Interviewer: The target is an EthD family reductase from Pseudomonadota, with this sequence: MADKTYWKILLLMKRKPGTTMAQFEDYYENHHVPLCRPYMQGIARYFRRYLTPQPHAESGTCEELPYDVISEMWFEDEATFQGTLGYITTTVMPDEVVQDELKFFHRPTMRIATVVERETDMSV

The starting minibinder is: SNEVARKAVAEQVKEAKESGDPEAFVRKIRKRGFFFVQYALNLMEDALEQGTAEEIFGLSADIVQELYDKLKEAAKQ

A model of the two together, with the target as the first chain:
């Protein structure tokens, strides 16, 4: 039967130069996320997926990734998703959010994406 | 690309007129969060400035202006 449908916005972000992953995660989780909470009404789920480079047998590299985190905002309501996406792709975030991001993000690297998901049924 | 969001705002504007309850309009728009509120304000403002409010919302510009003003004031809080 049809499951709950989510529309998703992905933010791809890199830590500020000179910041360790531990410092980055600590600041993001304990300072930045709480600061952003008043702006996040209408978002059903919010994730930060911190990335750890892994070697690949063919490439042979465990090099620095272009991003350190994929942050995800999931919406249950398509209108809310579209309005949010429309605003964040055309308008600078509130000043207090931007000023806080400058403390731990490398903002010029930040990218915004949406997804098209295709699922394979693994139960058969 | 914004069709669903635009229709949702227009529907809430229309419902506000039909019910006579502009506070419900404000509450329903604000429930979707800060970024959607800003989107709705931009949409209504542009329509009022371009003279297309009646086309987009199906209501007189005066009514759309009233609802815009109420939402804008609420968003300052």
């Amino acid at each position: 039967m049809a499951d709950k449908t989510y529309w998703k916005i992905l933010l791809l972000m890199k830590r500020k130069p000179g910041t360790t992953m531990a410092q980055f995660e600590d600041y993001y989780e304990n300072h930045h996320v709480p600061l952003c909470r008043p702006y996040m009404q209408g978002i059903a789920r919010y994730f930060r997926r911190y990335l750890t480079p892994q070697p690949h047998a063919e490439s042979g590299t465990c090099e620095e990734l272009p991003y350190d985190v994929i942050s995800e905002m999931w919406f249950e309501d398509e209108a809310t998703f579209q309005g949010t996406l429309g605003y964040i792709t055309t308008t600078v975030m509130p000043d207090e959010v931007v000023q806080d991001e400058l403390k731990f993000f490398h903002r010029p690297t930040m990218r915004i994406a949406t997804v098209v998901e295709r699922e394979t049924d693994m139960s058969v | 690309s914004n069709e669903v969001a635009r229709k949702a705002v227009a529907e809430q504007v229309k419902e506000a007129k039909e019910s006579g309850d502009p506070e419900a309009f404000v509450r329903k728009i604000r429930k979707r969060g800060f970024f959607f509120v800003q989107y709705a304000l931009n949409l209504m403002e542009d329509a009022l400035e371009q003279g297309t409010a009646e086309e987009i919302f199906g209501l007189s510009a005066d009514i759309v202006q009233e609802l815009y003003d109420k939402l804008k004031e609420a968003a300052k809080q």

Designer: The structures and binding effects here are computed estimates, which experiments would have to confirm.

Interviewer: Is the binder's Arg32 to Thr predicted to weaken or strengthen its association with the target?

Designer: To weaken it greatly. Arg32, on the binder's second helix, forms a salt bridge with the target's Asp77 and both hydrogen-bonds to and rests against Thr80. With threonine, the binder has no reliable placement. A short, branched side chain may be a poor stand-in for one that reaches across the gap. The starting design remains the running best.

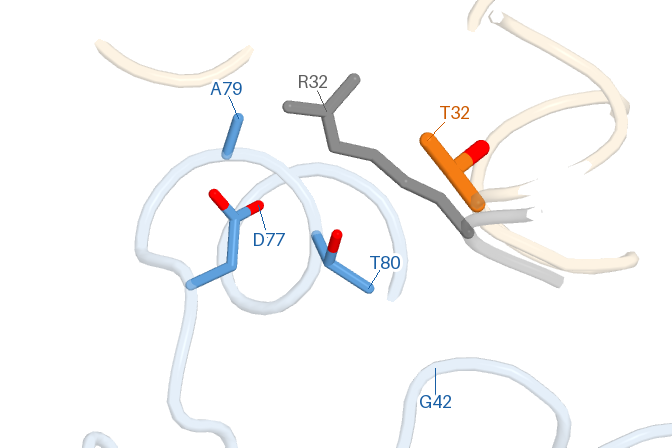
Arg32 to Thr near the target's Asp77 and Thr80, with the old side chain gray, the new one orange and target residues blue. Here and below, any dashes link polar atoms that lie close in one sampled model; the text counts only contacts that most of the models share.

Interviewer: Which predicted label fits the binder's Tyr39 to Phe: beneficial, detrimental or neutral?

Designer: Beneficial. Both rings lie against the target's Gly83 from the binder's third helix, so the contacts don't explain the gain. Glycine leaves a flat patch on a helix, and perhaps a ring sits there more easily without a hydroxyl to satisfy. This becomes the running best.

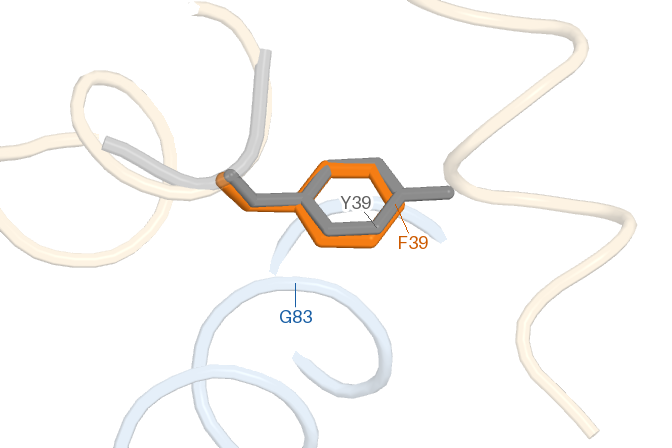
Tyr39 to Phe beside the target's Gly83.

Interviewer: Say whether Lys31 to Leu with Phe39 to Gln should hurt or help binding.

Designer: The pair is predicted to hurt. The binder's Lys31 has a hydrogen bond involving backbone with the target's Gln41, which leucine only grazes. Gln39 spreads over the target's Gly83, Gly86 and Tyr87, but a polar amide may suit that surface less than a ring. The binder's first helix also trades contacts, losing some at Glu3 and Val4 and gaining others at Ala8 and Gln12. Neither substitution can be blamed alone, and neither stays.

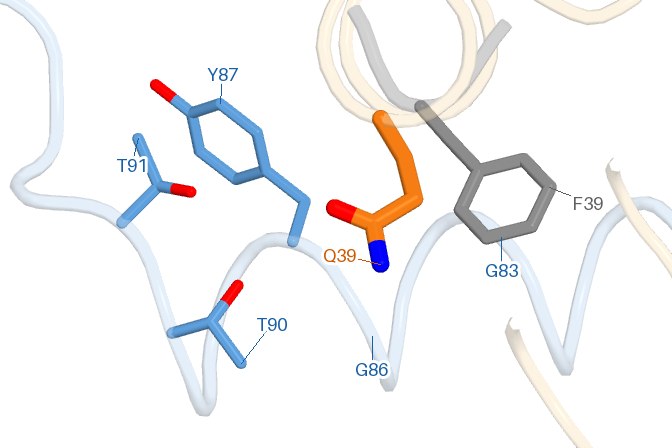
Phe39 to Gln with the target's Gly83, Gly86 and Tyr87.

Interviewer: Does Asn2 to Leu weaken or strengthen the modelled association?

Designer: It weakens it. Asn2, at the start of the binder's first helix, only brushes the target's Gln82, and leucine merely skims Gln82 and Gly86. Meanwhile the binder's Glu3 and Val4 lose their hold on Gln82. Leucine seems to disturb its neighbours without settling in, and it is dropped.

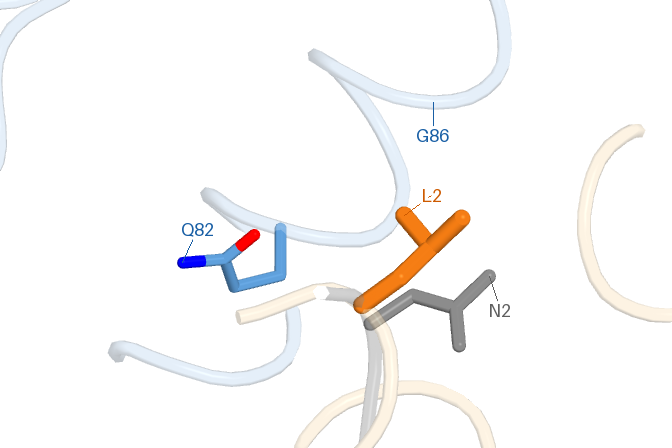
Asn2 to Leu near the target's Gln82 and Gly86.

Interviewer: Is Ala8 to Gly with Phe39 to Met expected to be beneficial, detrimental or neutral?

Designer: Detrimental, by prediction. The binder's Ala8 loses its faint contact with the target's Ala79, while Met39 covers the target's Gly83, Gly86 and Tyr87. The binder's Glu3 and Val4 again lose contacts. Glycine could loosen the first helix, or flexible methionine could fit less well than a flat ring. The two effects can't be separated, and Ala8 and Phe39 remain.

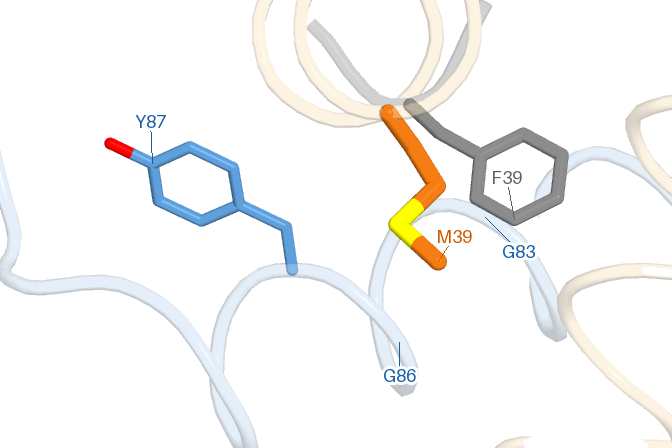
Phe39 to Met with the target's Gly83, Gly86 and Tyr87.

Interviewer: Would Glu3 to Asn hurt or help predicted binding?

Designer: Neither. Both binder residues make a backbone hydrogen bond to the target's Gln82, which is probably why the side chain and its charge matter little. The running best keeps Glu3.

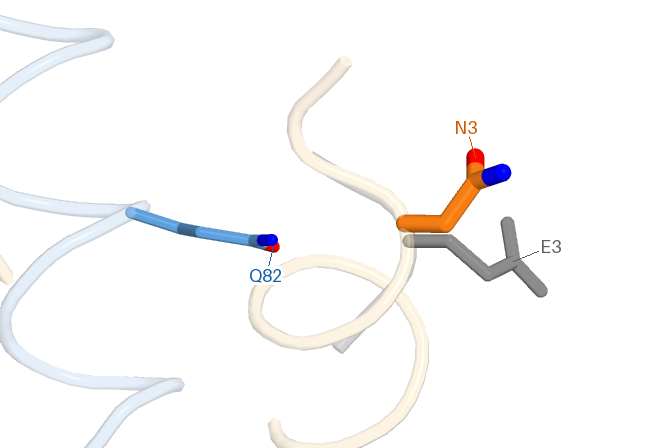
Glu3 to Asn beside the target's Gln82.

Interviewer: Is Gln38 to Leu predicted to weaken or strengthen the association?

Designer: To weaken it. Either side chain leans on the target's Tyr87 from the binder's third helix. With leucine, though, the binder's Phe34 loses Tyr87 and its Lys31 loses the bond to the target's Gln41. The branched side chain may unsettle the packing around that ring, so Gln38 stays.

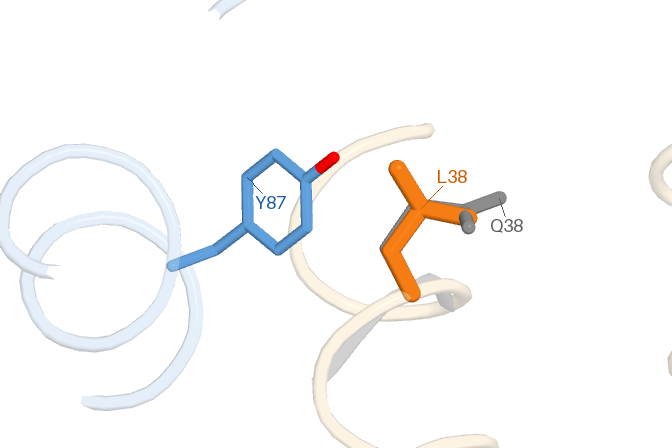
Gln38 to Leu against the target's Tyr87.

Interviewer: Choose a predicted label for Phe34 to His: beneficial, detrimental or neutral.

Designer: Detrimental. The binder's Phe34 nestles among the target's Tyr39, Tyr87 and Pro94. Histidine keeps only that Tyr39, and the binder's Lys31 lets go of the target's Gln41. A smaller, more polar ring probably fills this largely nonpolar corner poorly. Phe34 is retained.

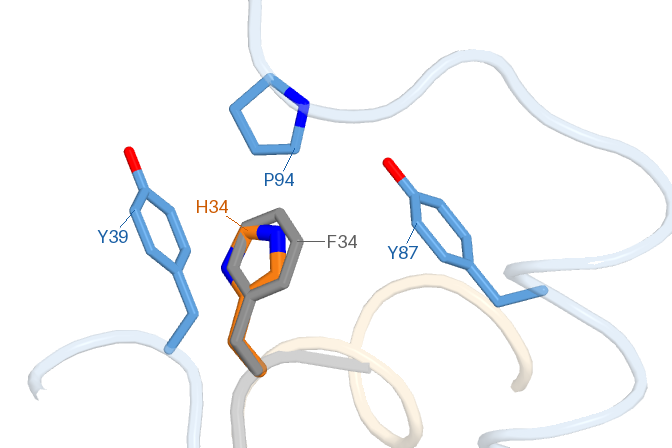
Phe34 to His among the target's Tyr39, Tyr87 and Pro94.

Interviewer: Should Val4 to Tyr with Phe36 to Tyr hurt or help?

Designer: The prediction is that they hurt. The binder's Tyr4 still meets the target's Glu78 and Ala79 but gives up Gln82, and the binder's Glu3 and Ala5 lose their bonds to Gln82 too. Phe36 covers the target's Ala79, Thr80 and Gly83, whereas tyrosine there keeps only Ala79. Extra bulk at either position might prevent a close approach. Neither is kept.

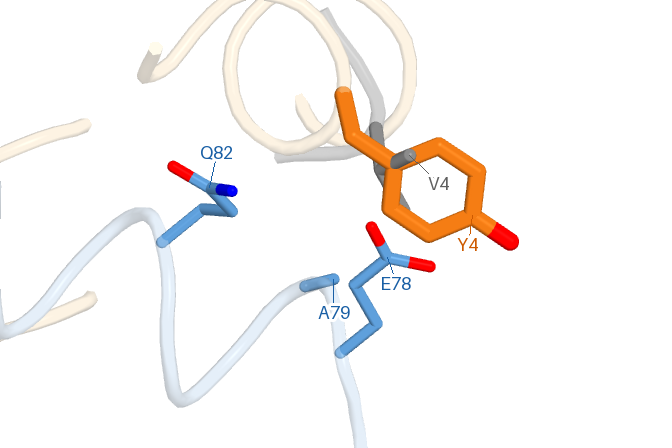
Val4 to Tyr near the target's Glu78, Ala79 and Gln82.

Interviewer: Does Arg32 to Ser weaken or strengthen the computed association?

Designer: It weakens it, though less severely than threonine does. The binder's serine touches and hydrogen-bonds to the target's Thr80, but the salt bridge to Asp77 is gone, and the binder's first helix again shifts its contacts toward Ala8 and Gln12. So small a side chain may not make up for what arginine supplies. The running best is unchanged.

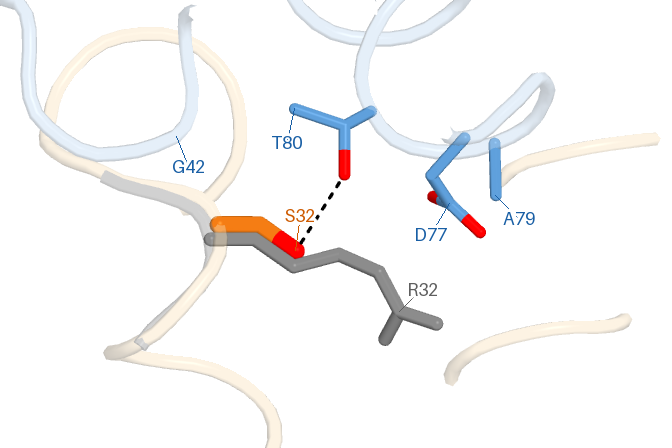
Arg32 to Ser near the target's Asp77 and Thr80.

Interviewer: Is Gly33 to Val predicted to be beneficial, detrimental or neutral?

Designer: Strongly detrimental. Gly33, in the loop between the binder's second and third helices, hardly meets the target's Gln41. Valine presses against the target's Met40, Gln41, Ile43 and Thr80, and the binder's Asn42 gains a hydrogen bond to Thr91, but Glu3 and Val4 release the target's Gln82. Added contact can come at a price: the turn may need glycine's backbone freedom, or valine may wedge the partners apart. Gly33 stays.

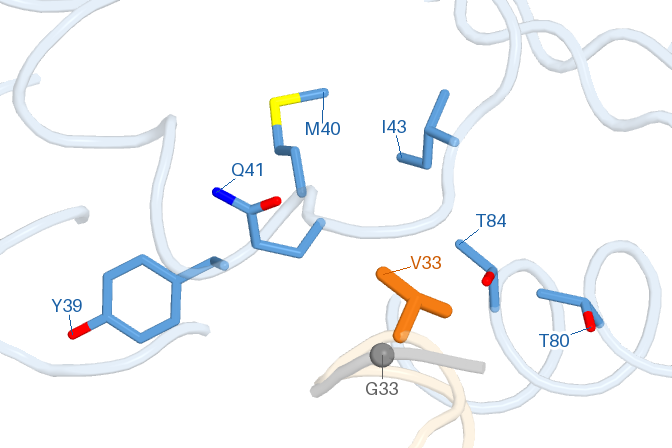
Gly33 to Val with the target's Met40, Gln41, Ile43 and Thr80.

Interviewer: Say whether Phe34 to Leu hurts or helps modelled binding.

Designer: Neither. Leucine gives up the target's Tyr87 and Pro94, keeps its Tyr39 and adds Pro38, and the binder's Lys31 loses its bond. However, backbone-to-backbone hydrogen bonds now join the binder's Arg32, Leu34 and Phe35 to the target's Gly42, Pro38 and Tyr39, respectively. These plausibly offset the losses. With no net gain, Phe34 remains.

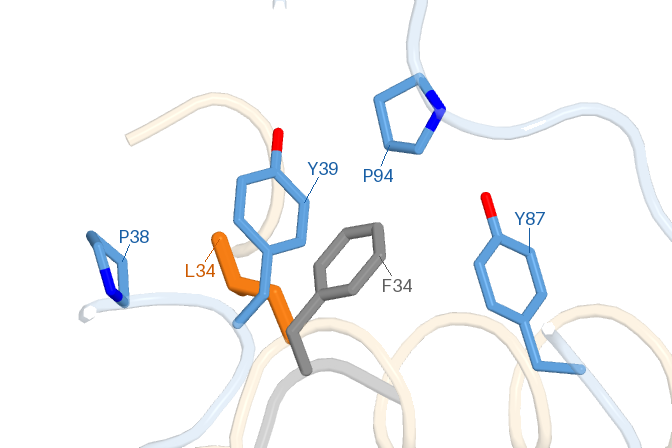
Phe34 to Leu with the target's Pro38, Tyr39, Tyr87 and Pro94.

Interviewer: Are Asn2 to Asp and Arg32 to Lys together expected to weaken or strengthen the association?

Designer: Neither; predicted binding is about the same. The binder's Asp2 stays at the fringe of the target's Gln82, and Lys32, long and positive like arginine, preserves the salt bridge to the target's Asp77. The pair is not adopted.

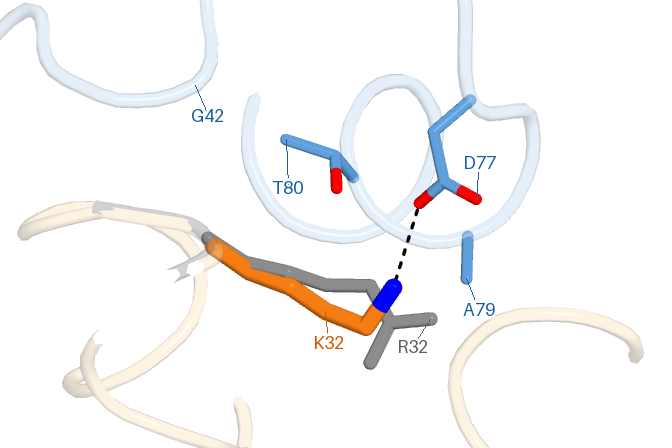
Arg32 to Lys near the target's Asp77 and Thr80.

Interviewer: What is the predicted label for Asn2 to Gln with Phe34 to Leu: beneficial, detrimental or neutral?

Designer: Neutral. The binder's Leu34 reproduces the backbone bonding it brings on its own, and Gln2 only brushes the target's Gln82 and Gly86. Since leucine alone is also neutral, glutamine appears to add little. The running best stands.

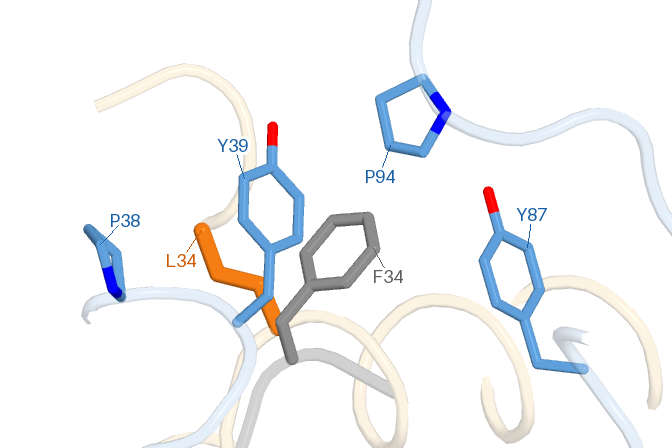
Phe34 to Leu beside the target's Pro38 and Tyr39, with Tyr87 and Pro94.

Interviewer: Would Ala5 to Leu with Arg32 to Gly hurt or help?

Designer: They are predicted to hurt badly, leaving no dependable arrangement of the complex. In the running best, the binder's Ala5 fits against the target's Ala79 and Gln82, where leucine might be too large. Glycine removes the side chain that reaches the target's Asp77. Either could be responsible, and both are discarded.

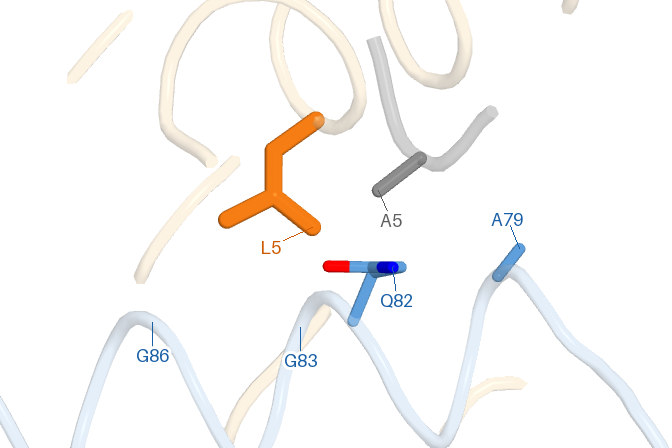
Ala5 to Leu near the target's Ala79, Gln82, Gly83 and Gly86.

Interviewer: Does Phe34 to Ile with Phe36 to Tyr weaken or strengthen the predicted association?

Designer: It weakens it. The binder's Ile34 retains only the target's Tyr39, and Tyr36 only the target's Ala79. The binder's Phe35 also loses the target's Ile88, and Lys31 loses Gln41. Both designs containing Tyr36 shed the target's Thr80 and Gly83 there, which casts suspicion on the hydroxyl, but neither isolates it. Both phenylalanines stay.

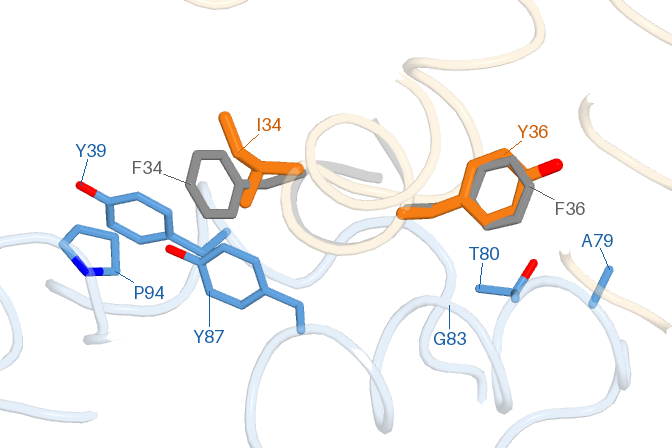
Phe36 to Tyr and Phe34 to Ile with the target's Tyr39, Ala79, Thr80, Gly83, Tyr87 and Pro94.

Interviewer: Is Asn2 to Phe computed to be beneficial, detrimental or neutral?

Designer: Beneficial, in the prediction. Where asparagine scarcely reaches the target's Gln82, phenylalanine lies across Gln82, Leu85 and Gly86, and the binder's Phe39 gains Gly86 as well. Given leucine's result, a nonpolar side chain alone seems insufficient, and the broad, flat ring is probably what fits. This is the new running best.

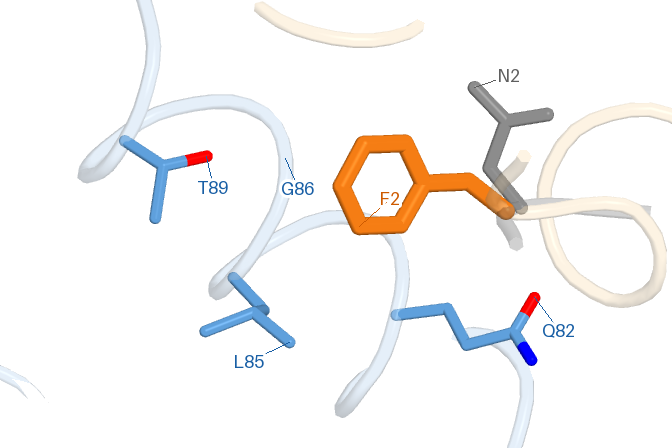
Asn2 to Phe with the target's Gln82, Leu85 and Gly86.

Interviewer: Say whether Glu15 to Arg with Arg32 to His should hurt or help.

Designer: They are predicted to help. The binder's His32 keeps a hydrogen bond to the target's Thr80 without the Asp77 salt bridge, so that bridge isn't indispensable. Position 15 makes no lasting contact before or after, though reversing its charge could matter at a distance. The binder's Phe2 moves from the target's Gln82, Leu85 and Gly86 to Thr90, while Ala8 gains Gln82 and Gln12 gains Ala79. Those last gains also appear in weaker designs, so the contacts don't settle the cause, and neither substitution earns sole credit. Both enter the running best.

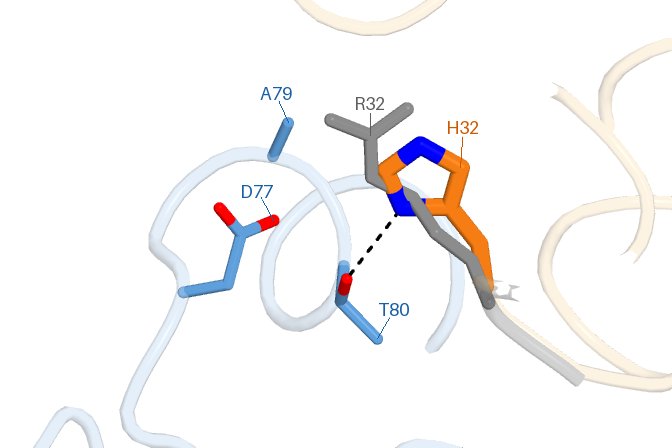
Arg32 to His near the target's Asp77, Ala79 and Thr80.

Interviewer: Which design is best overall?

Designer: That one, combining Asn2 to Phe, Glu15 to Arg, Arg32 to His and Tyr39 to Phe. It is predicted to bind far better than the start, with a confidently modelled interface. Its sequence is: SFEVARKAVAEQVKRAKESGDPEAFVRKIRKHGFFFVQFALNLMEDALEQGTAEEIFGLSADIVQELYDKLKEAAKQ

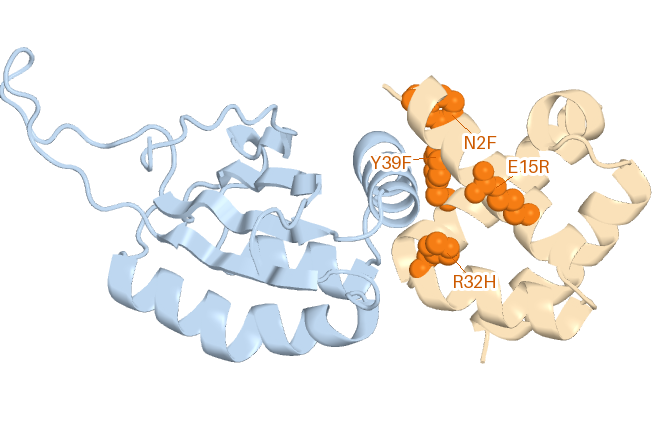
The final complex, with the target pale blue, the binder pale orange and side chains that differ from the start as orange spheres.

Interviewer: What does this target want from a binder?

Designer: The predictions favor a cluster of phenylalanines on the binder's third helix. Phe34 and Phe35 engage the target's Tyr39 and Tyr87, with Phe34 also reaching Pro94 and Phe35 reaching Thr84 and Met93. Phe36 and Phe39 cover the target helix around Gly83, where small residues leave room for rings. Leucine is tolerated at binder position 34. Alongside them, the binder's Gln38 meets the target's Tyr87 and its Asn42 hydrogen-bonds to Thr91.

On the binder's first helix, they favor a ring at position 2, with small Ala5 and Ala8 against the target's Gln82 and Gln12 against Ala79. Position 32 seems to need a sizeable polar side chain directed toward the target's Asp77 or Thr80: arginine, lysine or histidine, the last two seen only in paired substitutions.

They argue against threonine or serine at binder position 32, valine in place of Gly33, leucine at 2 or 38, histidine at 34 and tyrosine at 39. On less direct evidence, they also disfavor tyrosine at 36, glutamine or methionine at 39, and extra bulk at 4 or 5.